Interviewer: The target is a DUF4468 domain-containing protein from Cytophagaceae.

Target sequence: MKFITCILLMMSLATVEGLAQSHPTVSVVRMQTLLQQTSDTAKVYVPEKQYAVQINQWIIPLDETTLMDWKKQDGAYAVQFFLQKGTAITMEQDPGFRRAYGEVKLASKQACQEFIRLFDRLRVERKRS

Starting binder: MKKEDLTPEEQKEGEKLVKKHKPDYKKRDKSDDEFVYLGFYEMALSRFKSPKIAKYFIAELEQ

Co-folded model of the target and the binder:
């Protein structure tokens, strides 16, 4: 109670209400579940101190500059991320790494559409935090 | 890259993509055009597996 409560003192006042917010959101859990249909090891979480979502090693900005589409190519489906402005996809372990484009494989058209909806929902949820 | 260098099918798919994404491209931060260009280009390249269609897409976005 104790050490965590003291470190979470700010979170303690907001934490009674905000414990649901400090947990992985439904959006994050469902995004991970969708990715795991095509990759057993896929992980999705929100890195500390960033308005971003991390998918495996890639850190993808949540702000409005991250544009999304989806594709079907050769029987496979993917959500595409590309940037409207000079923000970048980055890597936790390599701060100099920057990419203008990324994609994640998904199992179906419906999975792609749902993933995009969940990403948009996460934008709203994280902006209020 | 000129439009008539594409097959009719390539033109149709490229036009669809342009219609969908041109508004966002026009709102871009022009101070970092090269990086934004790369993102839109790579998106189209990955979708069509064709540098020809990807270049056409960018050219149409810029009009």
């Amino acid at each position: 109670m104790k050490f965590i409560t003291c470190i979470l003192l700010m979170m303690s006042l907001a934490t009674v209400e905000g414990l649901a917010q400090s947990h992985p959101t439904v959006s994050v859990v469902r995004m991970q579940t969708l990715l795991q249909q095509t990759s057993d090891t896929a992980k999705v979480y929100v890195p500390e101190k960033q308005y971003a979502v991390q998918i495996n090693q890639w850190i993808i900005p949540l702000d409005e500059t991250t544009l999304m589409d989806w594709k079907k190519q050769d029987g496979a489906y993917a959500v595409q991320f590309f940037l409207q402005k000079g923000t970048a996809i980055t890597m936790e372990q390599d701060p100099g790494f920057r990419r203008a484009y990324g994609e994640v494989k998904l199992a179906s058209k419906q999975a792609c559409q749902e993933f995009i909806r969940l990403f948009d929902r996460l934008r709203v949820e994280r902006k209020r935090s | 890259m000129k439009k008539e260098d594409l097959t009719p099918e390539e033109q149709k798919e490229g036009e669809k993509l342009v219609k969908k994404h041109k508004p966002d491209y026009k709102k871009r931060d022009k101070s970092d055009d090269e990086f934004v260009y790369l993102g839109f280009y790579e998106m189209a390249l990955s979708r069509f597996k064709s540098p020809k269609i990807a270049k056409y897409f960018i050219a149409e976005l810029e009009q």

Designer: Every structure and every effect on binding here is a computed prediction, not a measurement.

Interviewer: The first round changes the binder by H21→W/K52→A. What happens?

Designer: H21, in helix 1, hydrogen-bonds to target D69 and rests against it and F82, while K52 has no lasting target contact. The variant is predicted to bind better and becomes the working design. W21 keeps those contacts and adds target L67 and M68. Its larger ring probably covers more of the strand surface, though neither change is tested alone.

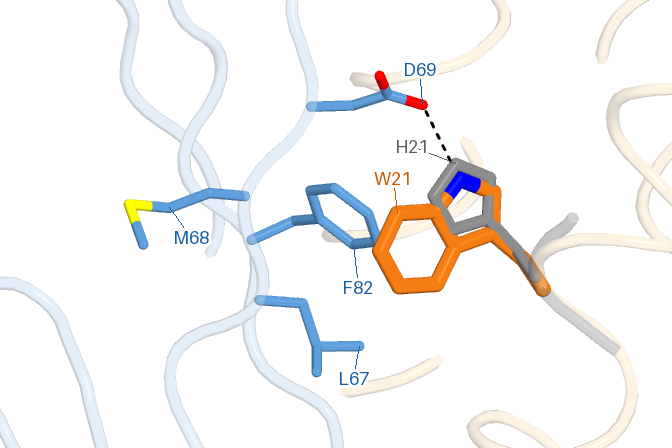
H21→W beside target L67, M68, D69 and F82, with the old side chain gray, the new one orange and target residues blue. Here and below, any dashes link polar atoms that lie close in one sampled model; only those that persist from model to model count as bonds in the text.

Interviewer: What about D32→A/L38→E?

Designer: Loop residue D32 touches target G86 and forms a salt bridge with R98; L38, in helix 2, meets target A100. Predicted binding improves, so both changes are carried forward. A32 only grazes the target, E38 still meets A100, and binder F35 gains target G86. A smaller residue at 32 may let that ring settle closer.

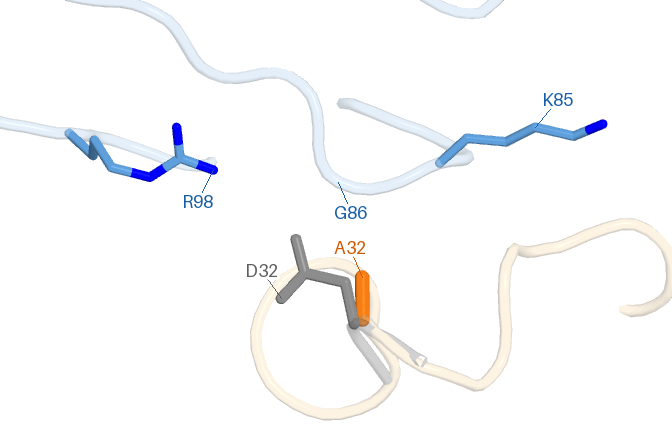
D32→A beside target K85, G86 and R98.

Interviewer: And W21→H/A32→D?

Designer: W21 spans target L67, M68, D69 and F82, and A32 brushes target K85 and G86. Restoring the original pair gives a design predicted to bind worse. H21 misses target L67 and M68, and binder F35 loses target G86. That fits both packing explanations without separating them.

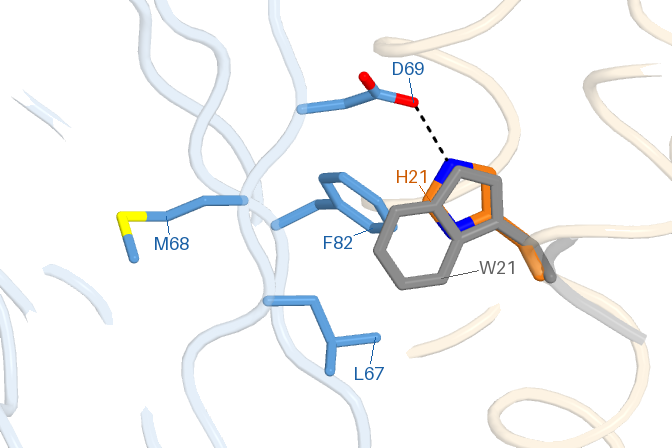
W21→H beside target L67, M68, D69 and F82.

Interviewer: How does W21→Y/F35→M fare?

Designer: W21 covers that same patch, while F35 lies against target G86, A88, R98, R99 and A100. This pair is predicted to bind far worse. Y21 keeps the hydrogen bond to target D69 but misses L67 and M68, and binder D24 loses its hydrogen bonds to target Q84. M35 retains its neighbours, though a flexible chain may fit them less snugly than a ring.

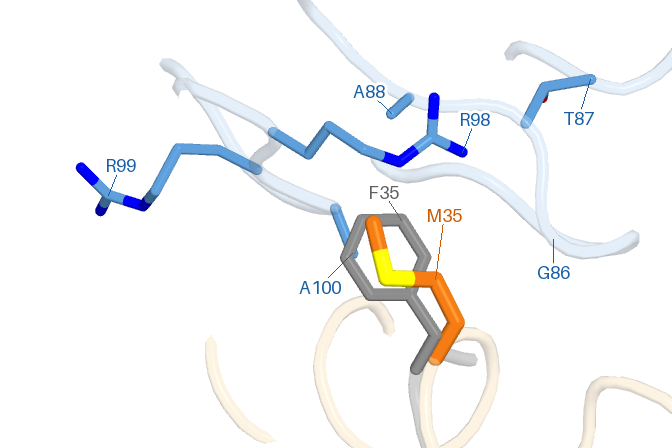
F35→M among target G86, A88, R98, R99 and A100.

Interviewer: What does K20→A/R28→P do?

Designer: K20 forms a salt bridge with target D69, and R28 skims target Q84. The prediction is much worse binding. Neither replacement holds a contact, and binder D24 and D29 slip from target L67 and K85, respectively. Lost charge pairing and a loop constrained by proline could both contribute.

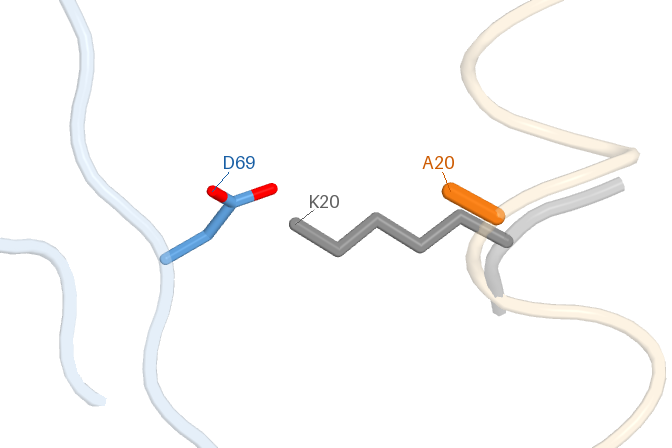
K20→A beside target D69.

Interviewer: And K20→R/D29→T/A32→R?

Designer: K20 pairs with target D69, D29 leans on target K85, and A32 grazes that same target loop. The variant is predicted to bind far worse, with no reliable placement to show contacts. Arginine preserves the charge at 20, so one possibility is that the more positive binder loop repels target K85 and R98.

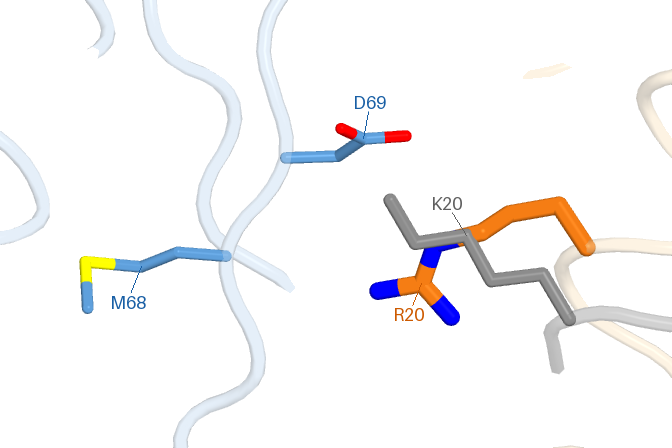
K20→R beside target M68 and D69.

Interviewer: What comes of D24→K/V36→P/K49→N?

Designer: D24 touches target L67 and hydrogen-bonds to Q84, V36 meets target Q84 and K85, and K49 touches target Q73. Predicted binding is far worse, and the binder's position is uncertain. Proline may distort helix 2, and reversing the charge at 24 could also hurt.

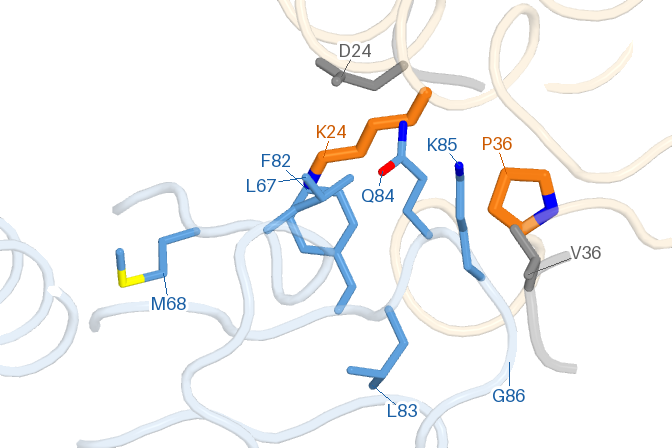
V36→P and D24→K overlaid on the working design, near target L67, Q84 and K85.

Interviewer: How about F35→I/V36→S?

Designer: F35 nestles between the target loops bearing G86 and R99, with V36 against target Q84 and K85. This design is predicted to bind much worse. Neither new residue keeps a stable contact, and binder D24's hydrogen bonds to target Q84 disappear. The smaller side chains probably offer too little nonpolar surface.

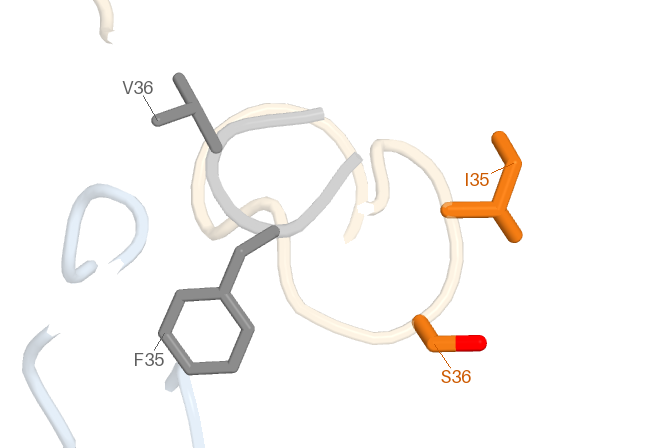
F35→I and V36→S on the binder.

Interviewer: And F35→Y/K49→N?

Designer: F35 sits between those loops, and K49 lies against target Q73. Binding is predicted to be worse. Y35 adds hydrogen bonds to the backbone of target R99 and A100 but loses R98, while N49 hardly reaches target Q73. The new bonds may not repay the cost of accommodating a hydroxyl, although either change could be responsible.

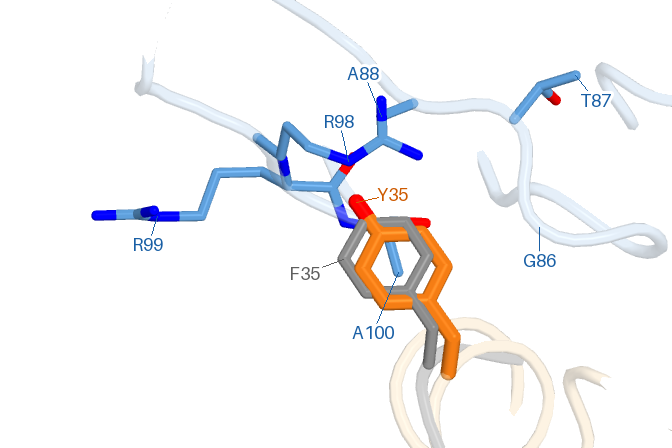
F35→Y among target G86, A88, R98, R99 and A100.

Interviewer: What happens with G39→A/I58→V?

Designer: G39 lightly touches target F82, A100 and Y101; I58, in helix 3, has no lasting target contact. The pair is predicted to bind far worse, and no dependable complex emerges. Helix 2 may lie so close to the target that even an added methyl group crowds it.

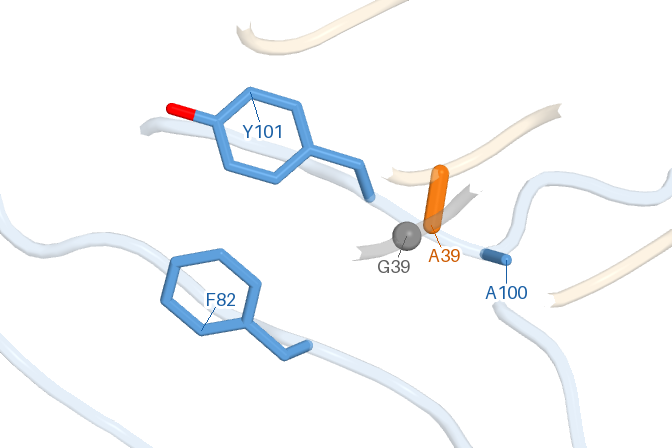
G39→A beside target F82, A100 and Y101.

Interviewer: What about K20→G/D24→N?

Designer: K20 supplies a salt bridge to target D69, and D24 hydrogen-bonds to target Q84. Much worse binding is predicted, without a trustworthy arrangement. Glycine removes the charge and may loosen helix 1, while neutral asparagine may substitute poorly for aspartate.

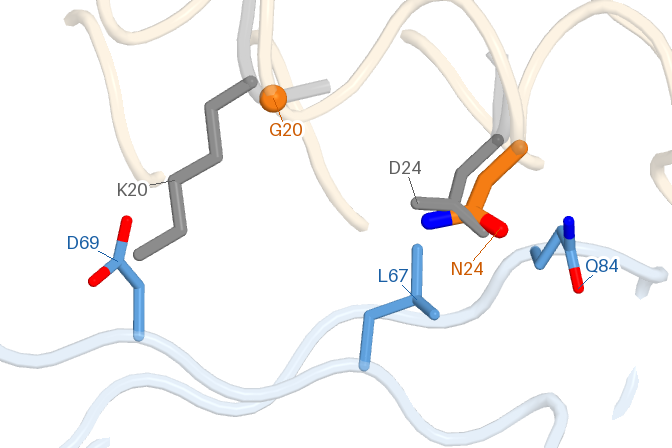
D24→N and K20→G overlaid on the working design, near target L67, D69 and Q84.

Interviewer: And K27→M/S46→T/K49→R?

Designer: K27 brushes target Q84 and K85, S46 hydrogen-bonds to target K71, Y101 and E103, and K49 meets target Q73. The trio is predicted to bind far worse, and its contacts are unresolved. Threonine keeps a hydroxyl, but its extra methyl might upset serine's polar network.

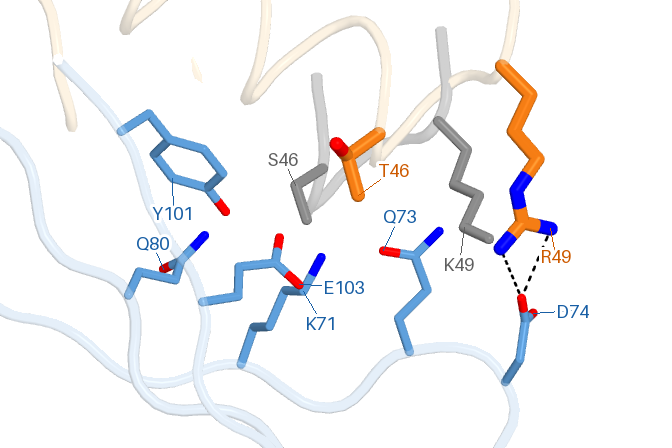
S46→T and K49→R near target K71, Q73, Y101 and E103.

Interviewer: How does D24→G/D29→H turn out?

Designer: D24 engages target L67 and Q84, and D29 rests on target K85. Predicted binding falls sharply, leaving no credible placement. Removing both negative charges near that lysine may weaken the attraction, and glycine could also destabilize the helix.

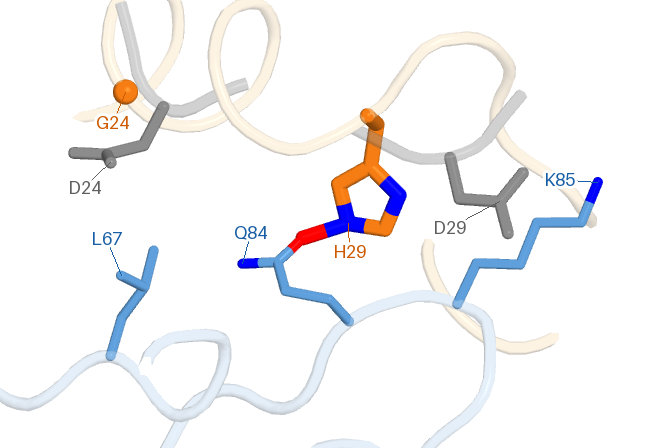
D29→H and D24→G near target L67, Q84 and K85.

Interviewer: What does E15→D/D33→E/I58→V do?

Designer: None of the three holds a lasting target contact. The variant is predicted to bind better and becomes the working design. The replacements also stay off the target, so contacts don't explain the gain. Since V58 is tolerated here, G39→A looks the likelier cause of the earlier drop.

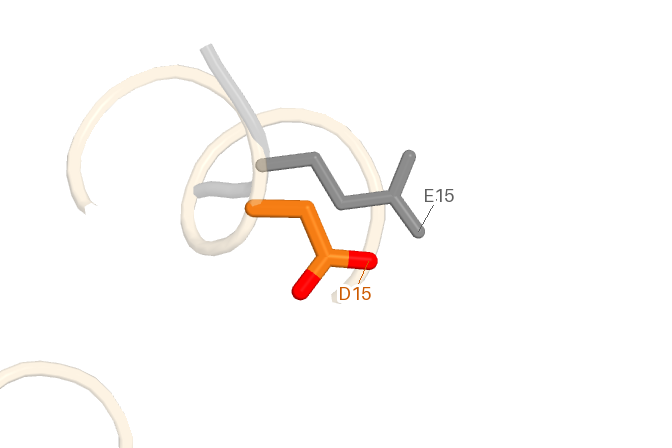
E15→D on the binder.

Interviewer: And G39→V/M43→F/S46→N?

Designer: G39 skims the target, M43 lies against target Q80, F82 and Y101, and S46 bonds to target K71, Y101 and E103. This combination is predicted to bind far worse. The binder sits differently, with V39 and F43 disengaged and N46 hydrogen-bonded to target K85. The added bulk probably prevents helix 2 from seating as before.

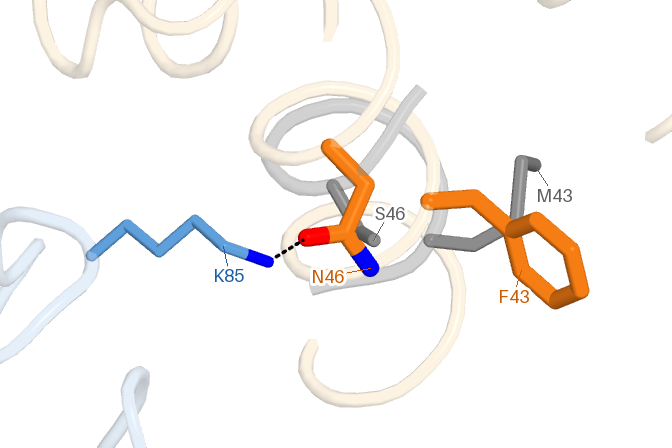
S46→N and M43→F with target K85.

Interviewer: What about D29→Q/F48→G?

Designer: D29 touches target K85, and F48 only brushes target Q73. The prediction is far worse binding, with no clear docking position. Losing the charge may matter, or replacing phenylalanine with glycine may weaken the binder's own fold.

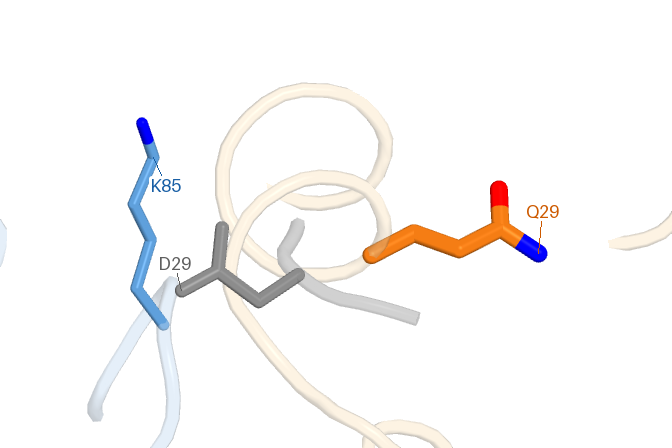
D29→Q overlaid on the working design, beside target K85.

Interviewer: Which design is best overall?

Designer: The one carrying E15→D/H21→W/D32→A/D33→E/L38→E/K52→A/I58→V. It is predicted to bind far better than the start, with a confidently modelled interface.

Final binder: MKKEDLTPEEQKEGDKLVKKWKPDYKKRDKSAEEFVYEGFYEMALSRFKSPAIAKYFVAELEQ

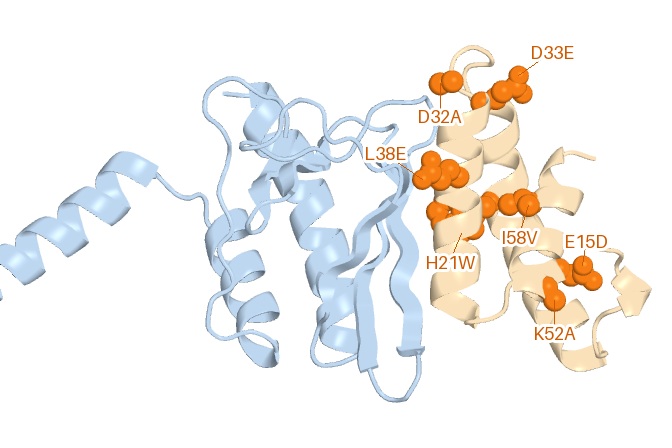
The final complex, with the target pale blue, the binder pale orange and the changed side chains as orange spheres.

Interviewer: What does this target want from a binder?

Designer: The predictions favor two aromatic anchors: tryptophan at 21 over target L67, M68 and F82, and phenylalanine at 35 between the target loops. Binder V36, F40 and M43 add nonpolar packing, and glycine at 39 appears to allow a close approach.

Around these, they favor positive K20 and R47 facing target D69, acidic D24 and D29 near target Q84 and K85, and a small hydroxyl at 46 for target K71, Y101 and E103. They disfavor smaller anchors, extra bulk at 39, 43 and 46, a more positive binder loop, and new prolines or glycines near the interface. Because every round combines changes, each single-position preference remains an inference.